# Nanobody substitutions against the flavin prenyltransferase UbiX

Target, UbiX: MTALNKNRLIIGISGASGIIYGLTLLQILKNLGDTKRPELHLVMSRSAEITLAYETKMKIKEVHQLADVVHANKDISASIASGSFKTDGMIIAPCSMKTLAEIASGVTNNLISRAADVTLKERRRLVCLTRETPLHTGHIKNMLALSEMGGIVAPPVPAFYAQPETIDDIVEHTAGRILDLFDIEVGLVKRWKDS

Starting nanobody (both chains numbered sequentially): QVQLVESGGGLAQAGGSLRLSCAASGRLSVNYNMAWFRQPPGKEREFVAAGLWNIDDTYYADSVKGRFTISRDNAKNTVYLQMNSLKPEDTAVYYCAAGKFGVVRSPSDADYWGQGTQVTVSS

Predicted starting complex, target first:
């Protein structure tokens, strides 16, 4: 039996359609056993709170209860704004085109973009579930810039080869694949191609 | 298609205990939270207990707080209601409910319902 897991993971939620991806990641991570579960740091933009109300019945207070530490998006003095605060990286789910542009251009006047910038400069893994369709050239250029900076551009494209039967199957598969990028084993995302 | 199946109901004496179980037959996503409701004779269905399983937060109606405990076996996708210090007013049909995302606090929050199990408490 190994020591308790003390790793930290940052979950950013910005104002794009698909709030379910951020919520599903939080719920999967919270449901891990104590030895596997990272300390969860949550930051949501104001626009993400609006999207939450449109897309779900979940209240913002209930979302906050899924995290160990909740940070205000305007609080650029938060622990996750400092490179000396060790983390395993950051997932932004969903990642709006505004947030993508801020990260790509180095504009860090809110905590989501600041924490992402810190994650990149410390060579920690940054995964952005970019959500926008269709795309224009500016969107694509910002995605390229993110990739060149070492960020992972991960639009939440359904994996139909996994033969999903429900919307939840699609979302959970995507969440599981994102967590694989952090070497986080998720018991709920099984490889049951034969069942 | 998910079906919720309650079990463990029956007769109990006042002051006694019963444990209800609710199992999902089928796959529930991690986004579903589960709850217990009850319908006393001649009354409307009322909230009993709910859990946010992913965060271990639990919620109880004032009439059962301290006596009832909701819990979950994550491996079996089963929710339990441990009912202690039973009173005759706990007599009701108990229903398991599941709703996506938020706490299931009212019937309108539920996407799935079980068929119910009768609990009768005699003095």
């Amino acid at each position: 039996m190994t020591a308790l897991n003390k790793n930290r993971l940052i979950i950013g939620i910005s104002g794009a359609s698909g709030i379910i991806y951020g919520l599903t990641l939080l719920q999967i991570l919270k449901n891990l056993g104590d030895t596997k579960r990272p300390e969860l740091h949550l930051v949501m933009s104001r626009s993400a709170e609006i999207t939450l109300a449109y897309e779900t019945k979940m209240k913002i207070k209930e979302v906050h209860q899924l995290a160990d530490v909740v940070h205000a998006n305007k609080d650029i003095s938060a622990s996750i704004a400092s490179g000396s605060f060790k983390t395993d990286g950051m997932i932004i789910a969903p990642c709006s085109m505004k947030t993508l542009a801020e990260i790509a251009s180095g504009v860090t006047n809110n905590l989501i973009s600041r924490a992402a910038d810190v994650t990149l400069k410390e060579r920690r893994r940054l995964v952005c579930l970019t959500r926008e369709t269709p795309l224009h050239t500016g969107h694509i250029k910002n995605m390229l810039a993110l990739s060149e900076m070492g960020g992972i551009v991960a639009p939440p494209v359904p994996a139909f080869y996994a033969q999903p039967e429900t919307i939840d199957d699609i979302v959970e598969h995507t969440a599981g694949r994102i967590l694989d990028l952090f070497d986080i084993e998720v018991g709920l995302v099984k490889r049951w191609k034969d069942s | 298609q998910v079906q919720l199946v309650e079990s463990g109901g029956g007769l109990a004496q006042a002051g006694g205990s019963l444990r209800l179980s609710c199992a999902a037959s089928g796959r529930l996503s991690v986004n579903y939270n589960m709850a217990w409701f009850r319908q006393p004779p001649g009354k409307e269905r009322e909230f009993v207990a709910a859990g946010l399983w992913n965060i271990d937060d639990t919620y109880y109606a004032d009439s059962v707080k301290g006596r009832f405990t909701i819990s979950r076996d994550n491996a079996k996708n089963t929710v339990y209601l441990q009912m202690n210090s039973l009173k005759p007013e706990d007599t009701a049909v108990y229903y398991c409910a599941a709703g996506k995302f938020g706490v299931v606090r009212s019937p309108s929050d539920a996407d799935y319902w079980g068929q119910g199990t009768q609990v009768t408490v005699s003095s």

All structures and effects described here are computed predictions, and none has been checked by experiment.

## 1. Ser29, Asn54 and Phe101

This mutant gave the nanobody arginine in place of Ser29, serine in place of Asn54 and methionine in place of Phe101. Ser29 (CDR1) had touched the target's Asp168 and Glu172, and Asn54 (CDR2) its Gln27 and Lys30. Phe101 (CDR3) had rested against its Ile20, Leu23, Thr56 and Met58.

Predicted affinity decreased sharply, and no reliable complex emerged. With all three loops altered, no single substitution could be blamed. The starting nanobody remained the template, the design on which the next mutant was built.

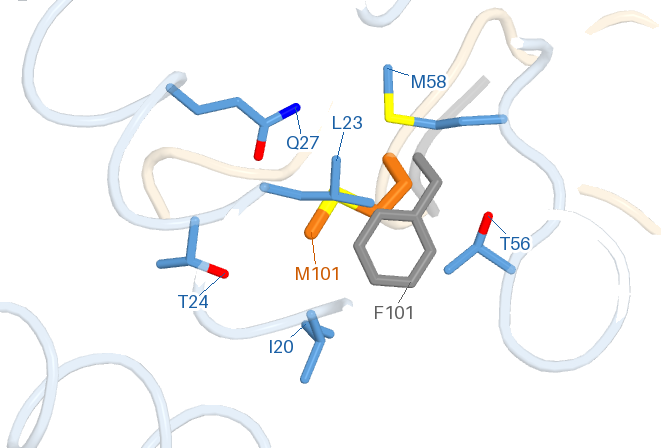
Methionine in place of Phe101 near target Ile20, Leu23, Thr56 and Met58, with the old side chain gray, the new one orange and target residues blue. These views use one predicted model apiece and draw its polar contacts as dashes; the text follows the consensus of the predictions, so the two can differ.

## 2. Lys100 and Val103

CDR3 received serine in place of Lys100, which had formed a salt bridge with target Asp168, and alanine in place of Val103, which had grazed target Glu62.

The modelled interface improved, and this became the template. Ser100 hydrogen-bonded through its backbone to target Lys57, which Ala103 brushed, while the nanobody's Asp109 traded its hydrogen bond to Lys57 for packing. Smaller side chains may have let the loop settle there, making the salt bridge dispensable.

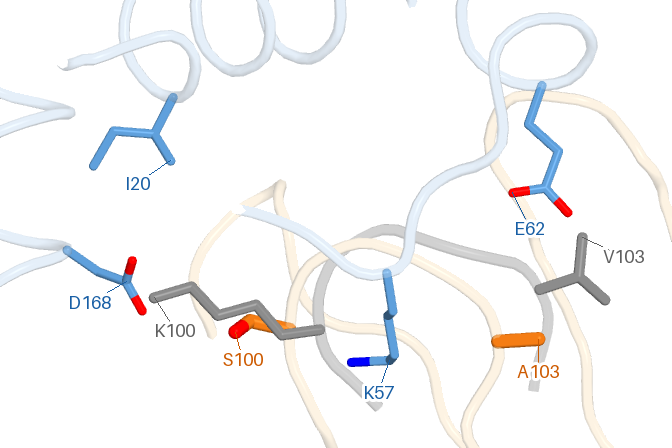
Serine in place of Lys100 and alanine in place of Val103, with target Lys57, Glu62 and Asp168.

## 3. Arg27, Val30 and Asn54

Next came lysine in place of Arg27, tyrosine in place of Val30 and phenylalanine in place of Asn54. Arg27 had paired with the target's Asp169 and Glu172, Val30 had nestled against its Gln27, Ile28 and Asn31, and Asn54 had hydrogen-bonded to its Gln27.

The combination was predicted to weaken binding greatly and was discarded. No dependable pose was found, perhaps because the aromatic rings crowded the target helix.

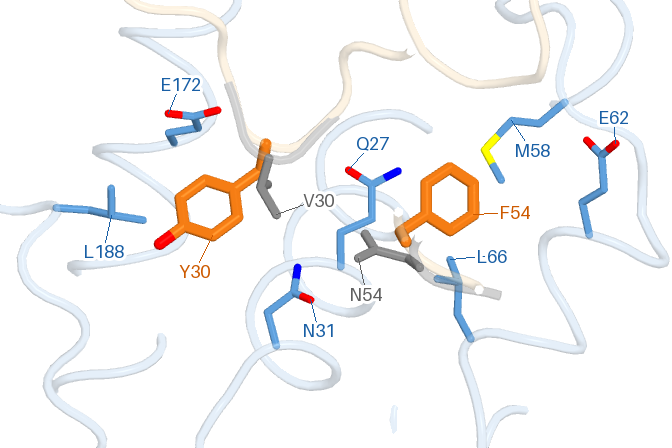
Tyrosine in place of Val30 and phenylalanine in place of Asn54, near target Gln27, Asn31 and Leu66.

## 4. Met34 and Arg105

The substitutions were alanine in place of Met34, which had no persistent target contact, and lysine in place of Arg105, a salt-bridge partner of target Glu62.

Predicted affinity was essentially unchanged, so the template stayed. Neither new residue engaged the target, suggesting that this salt bridge contributed little.

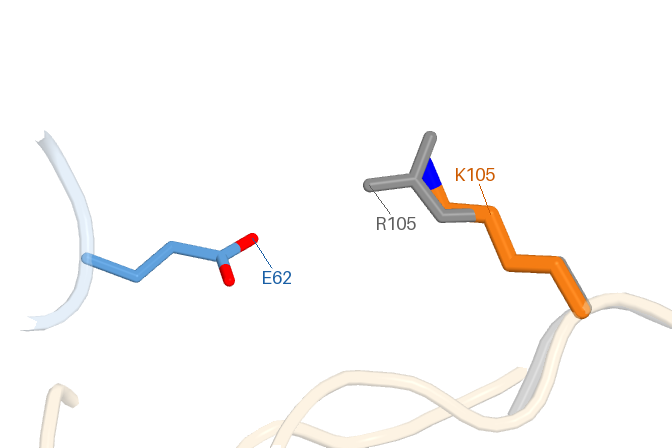
Lysine in place of Arg105, with target Glu62.

## 5. Asn54 and Asp56

CDR2 took aspartate in place of Asn54, which had contacted target Gln27 and Lys30, and glycine in place of Asp56, which had no regular partner.

The modelled interface deteriorated, and both were dropped. Asp54 bonded to target Asn31 instead, and the nanobody's own Asn31 lost its hydrogen bond to target Thr24. Aspartate lacks asparagine's side-chain donor, which could explain the shift, though glycine may also have loosened the loop.

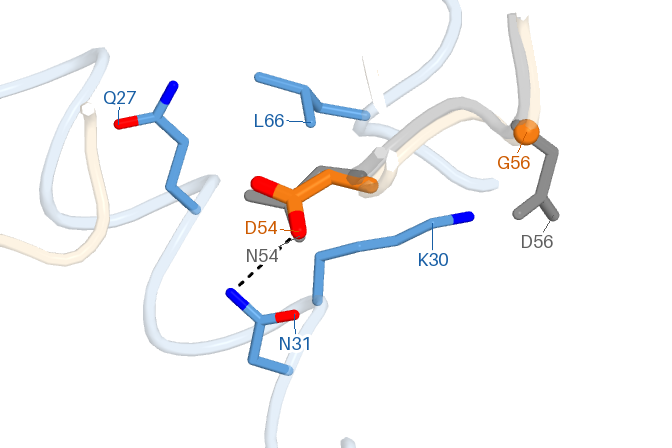
Aspartate in place of Asn54 and glycine in place of Asp56, with target Gln27, Lys30 and Asn31.

## 6. Asp57, Ser106 and Pro107

This mutant carried threonine in place of Asp57, alanine in place of Ser106 and valine in place of Pro107. None of the old residues consistently touched the target in the template.

Predicted affinity increased, making this the new template. Thr57 only skimmed target Gln65, and the other two stayed clear, but the nanobody's Asn54 gained a hydrogen bond to the backbone of target Gln27. Any effect was probably indirect, perhaps through loop shape.

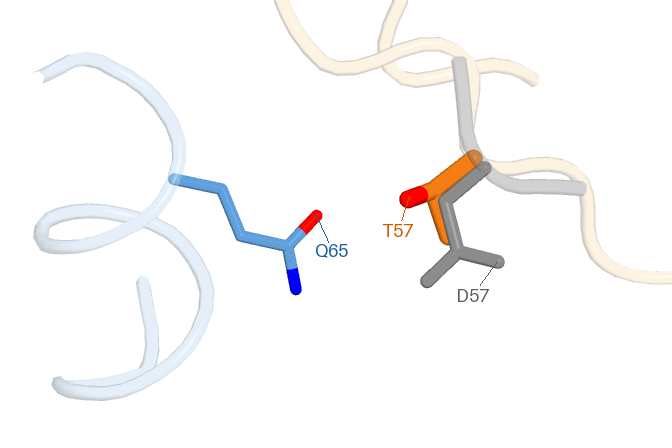
Threonine in place of Asp57, beside target Gln65.

## 7. Ile55 and Tyr59

CDR2 was given asparagine in place of Ile55 and arginine in place of Tyr59. Ile55 had lain against the target's Glu62, Gln65 and Leu66, and Tyr59 had hydrogen-bonded to that same Glu62.

The modelled interface deteriorated badly, and the template was kept. Neither replacement held on to the target, and a new salt bridge from nanobody Asp56 to target Lys30 did not compensate. Losing the nonpolar packing against Leu66 was a plausible contributor.

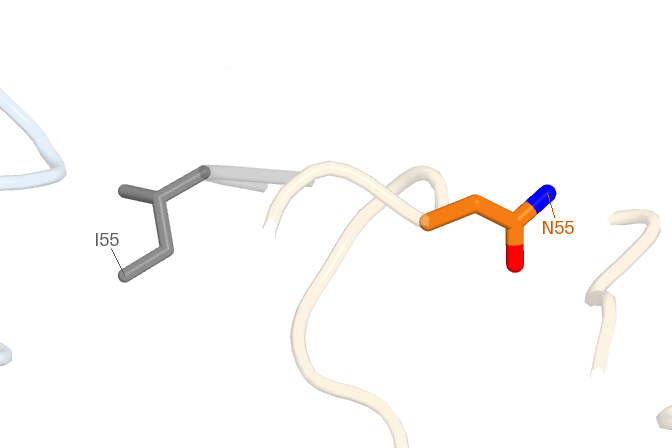
Asparagine in place of Ile55, with the old binder overlaid on the new pose and no target residue near enough to draw.

## 8. Arg27, Ser100 and Tyr112

Here the nanobody had tyrosine in place of Arg27, alanine in place of Ser100 and valine in place of Tyr112. The old residues had, respectively, paired with target Asp169 and Glu172, bonded to target Lys57 and grazed target Thr166.

Predicted binding held about level, and the template was retained. Tyr27 and Val112 made no lasting contacts, so Arg27's salt bridges appeared expendable. Ala100 preserved the bond to Lys57, as expected for a backbone interaction.

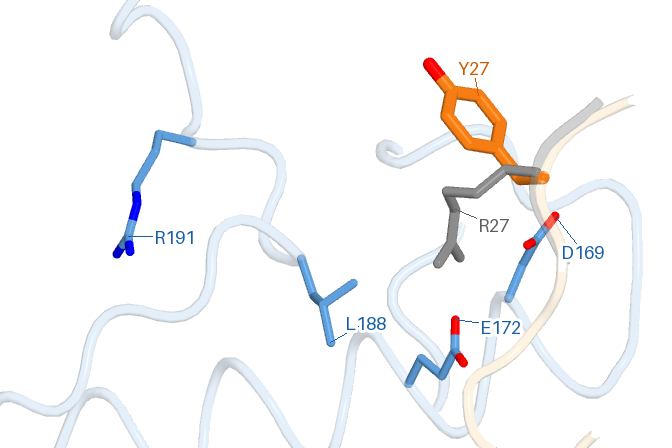
Tyrosine in place of Arg27, near target Asp169 and Glu172.

## 9. Asn54 and Gly102

This mutant combined phenylalanine in place of Asn54, the hydrogen-bond partner of target Gln27, with aspartate in place of Gly102, which had lightly touched target Lys57 and Met58.

Predicted affinity decreased steeply, and the pair was rejected. The model gave no trustworthy pose. Phenylalanine cannot reproduce the amide's hydrogen bonds, but an added side chain at 102 could also have disrupted CDR3.

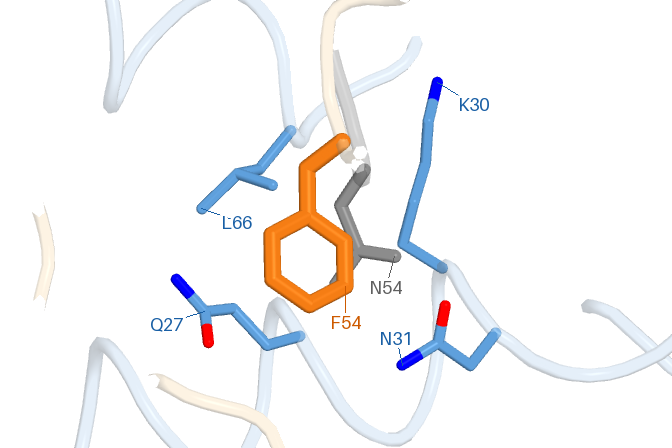
Phenylalanine in place of Asn54, with target Gln27, Lys30, Asn31 and Leu66.

## 10. Phe101 and Gly102

CDR3 received tyrosine in place of Phe101 and asparagine in place of Gly102. Phe101 had occupied the target's Ile20, Leu23, Thr56 and Met58 patch, with Gly102 at its edge.

These substitutions were predicted to weaken binding substantially and were not kept. Tyr101 retained Ile20 but left the rest of the patch, hydrogen-bonding to target Asp168. Asn102 leaned on target Lys57, which lost its contacts with nanobody Ser100 and Asp109. The hydroxyl may have drawn the ring out of its largely nonpolar site.

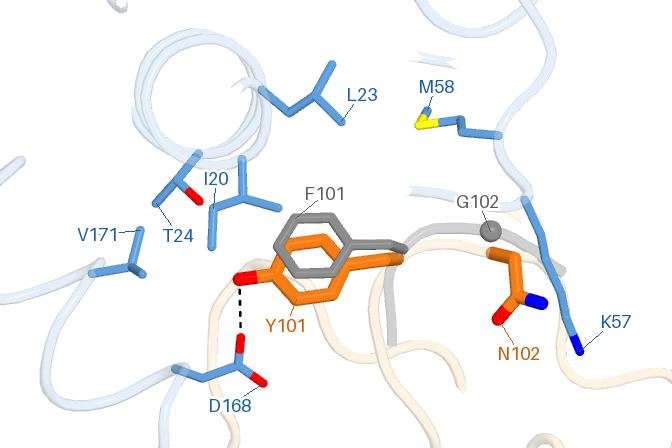
Tyrosine in place of Phe101 and asparagine in place of Gly102, with target Ile20, Leu23, Lys57, Met58 and Asp168.

## 11. Arg27, Leu52 and Ala103

The substitutions were glycine in place of Arg27, valine in place of Leu52 and valine in place of Ala103. Their predecessors had contacted, in order, the target's Asp169 and Glu172, its Glu62 and, faintly, its Lys57.

The modelled interface deteriorated severely, leaving no credible pose and the template unchanged. Lost salt bridges alone seemed an unlikely cause, given mutant 8. Extra CDR1 flexibility or shortened packing at 52 might have mattered more.

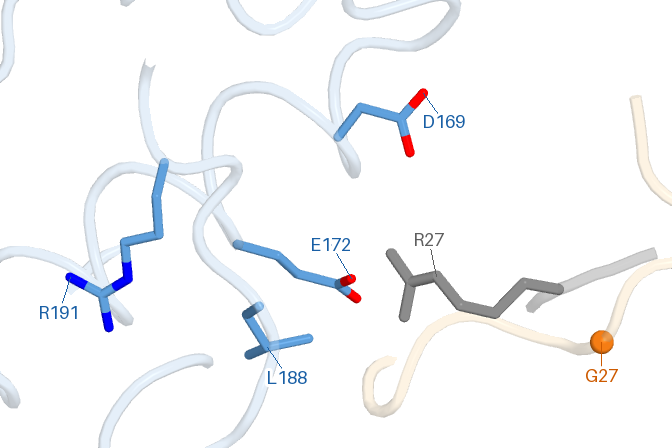
Glycine in place of Arg27, near target Asp169 and Glu172.

## 12. Ile55 and Tyr59

This time CDR2 had arginine in place of both Ile55, which had covered target Glu62, Gln65 and Leu66, and Tyr59, which had bonded to target Glu62.

A large decrease in predicted affinity ruled the mutant out. No convincing complex formed, suggesting that positive charge near Glu62 could not replace the original fit.

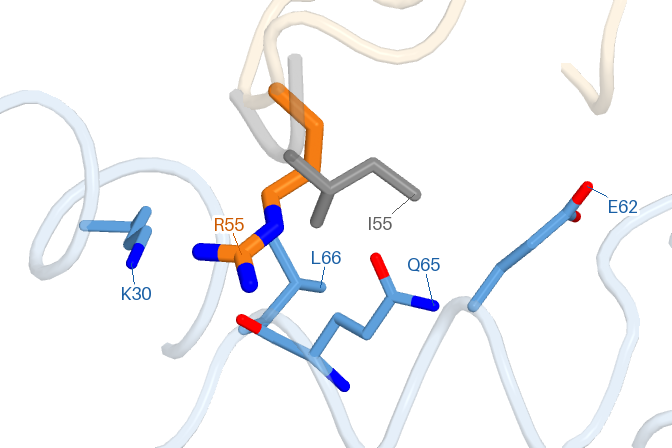
Arginine in place of Ile55, overlaid on the template's pose, with target Lys30, Glu62, Gln65 and Leu66.

## 13. Val30, Asn31 and Ala103

The nanobody took tyrosine in place of Val30, glutamine in place of Asn31 and glutamine in place of Ala103. Val30 had sat against the target helix around Gln27, Asn31 had hydrogen-bonded to target Thr24, and Ala103 had brushed target Lys57.

The mutant was predicted to weaken binding markedly and was set aside. Its placement was unresolved. Every substitution added bulk, so crowding was a reasonable guess.

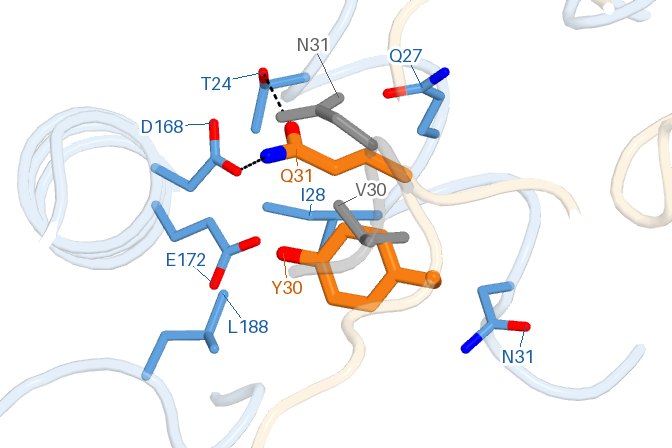
Tyrosine in place of Val30 and glutamine in place of Asn31, with target Thr24, Gln27, Ile28 and Glu172.

## 14. Ile55 and Phe101

This mutant had histidine in place of Ile55, beside target Leu66, and valine in place of Phe101, whose ring had spanned target Ile20, Leu23, Thr56 and Met58.

Predicted affinity decreased greatly, and the template stood. His55 still touched Gln65 and Leu66 and bonded to the backbone of target Glu62. Val101 kept Thr56 and Met58 but no longer reached Ile20 or Leu23, making the underfilled patch the likelier problem.

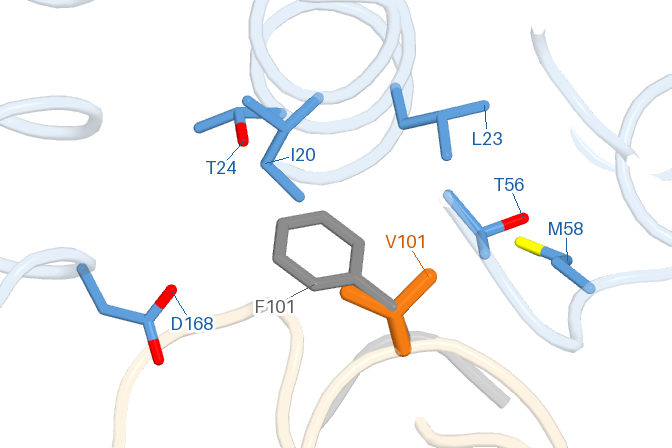
Valine in place of Phe101, with target Ile20, Leu23, Thr56 and Met58.

## 15. Ser29, Tyr59 and Gly102

The substitutions were proline in place of Ser29, tryptophan in place of Tyr59 and alanine in place of Gly102. Ser29 and Tyr59 had hydrogen-bonded to target Asp168 and Glu62, respectively, while Gly102 had skimmed target Lys57 and Met58.

The modelled interface deteriorated, so none was adopted. Pro29 merely rested on Asp168, Trp59 hardly reached Glu62, and Ala102 pressed against Lys57. Losing the hydroxyl-mediated bonds may have outweighed new contacts elsewhere in CDR1.

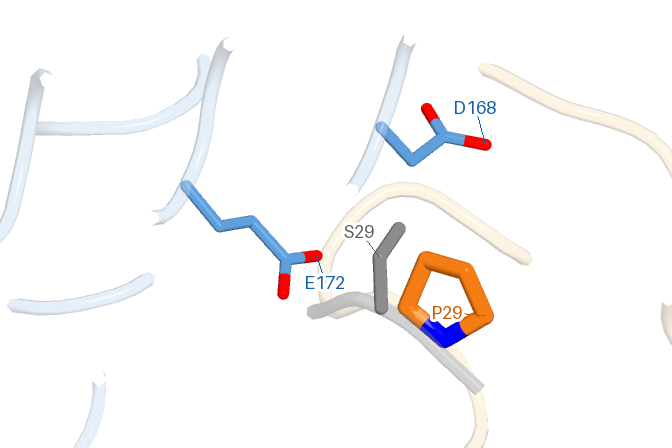
Proline in place of Ser29, with target Asp168 and Glu172.

## 16. Met34 and Trp53

The nanobody received alanine in place of Met34 and phenylalanine in place of Trp53. Neither old residue had a sustained target contact.

The pair was predicted to strengthen binding and became the template. Neither replacement engaged the target, so contacts did not explain the gain. Ala34 had appeared in the neutral mutant 4, hinting at Phe53, but the backgrounds differed.

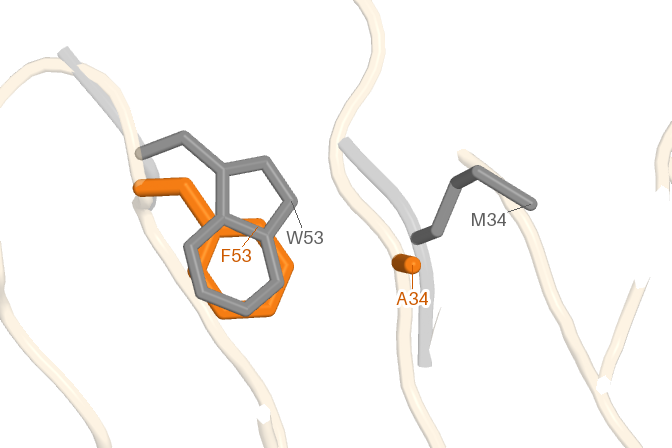
Alanine in place of Met34 and phenylalanine in place of Trp53, with no target residue close enough to draw.

## What the predictions favored

Mutant 16 was the best overall, with a confidently modelled interface and much higher predicted affinity than the start. It carried Ala34, Phe53, Thr57, Ser100, Ala103, Ala106 and Val107.

Final nanobody: QVQLVESGGGLAQAGGSLRLSCAASGRLSVNYNAAWFRQPPGKEREFVAAGLFNIDTTYYADSVKGRFTISRDNAKNTVYLQMNSLKPEDTAVYYCAAGSFGAVRAVSDADYWGQGTQVTVSS

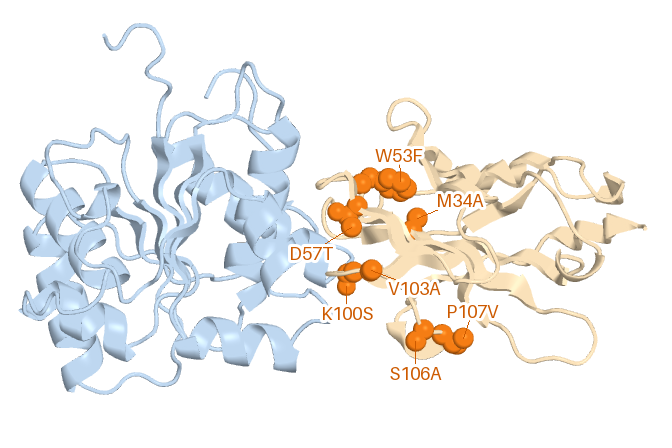
The final complex, with the target pale blue, the nanobody pale orange and side chains that differ from the start as orange spheres.

The predictions favored phenylalanine at nanobody position 101 to fill the target's Ile20, Leu23, Thr56 and Met58 patch, flanked by small residues at 100, 102 and 103 near target Lys57. In CDR2, they favored Asn54 bonding to target Gln27, nonpolar Ile55 against target Leu66, and Leu52 and Tyr59 at target Glu62. In CDR1, compact Ser29, Val30 and Asn31 suited the target's Asp168, Gln27 and Thr24, respectively.

Salt bridges from nanobody positions 27, 100 and 105 looked optional, and the gains came from changes around the core contacts. Since substitutions always came in groups, the warnings are inferences: avoid bulk at 30, charge or an aromatic ring at 54, polar replacements at 55, loss of the hydroxyl at 29 or 59, and a smaller or more polar side chain at 101.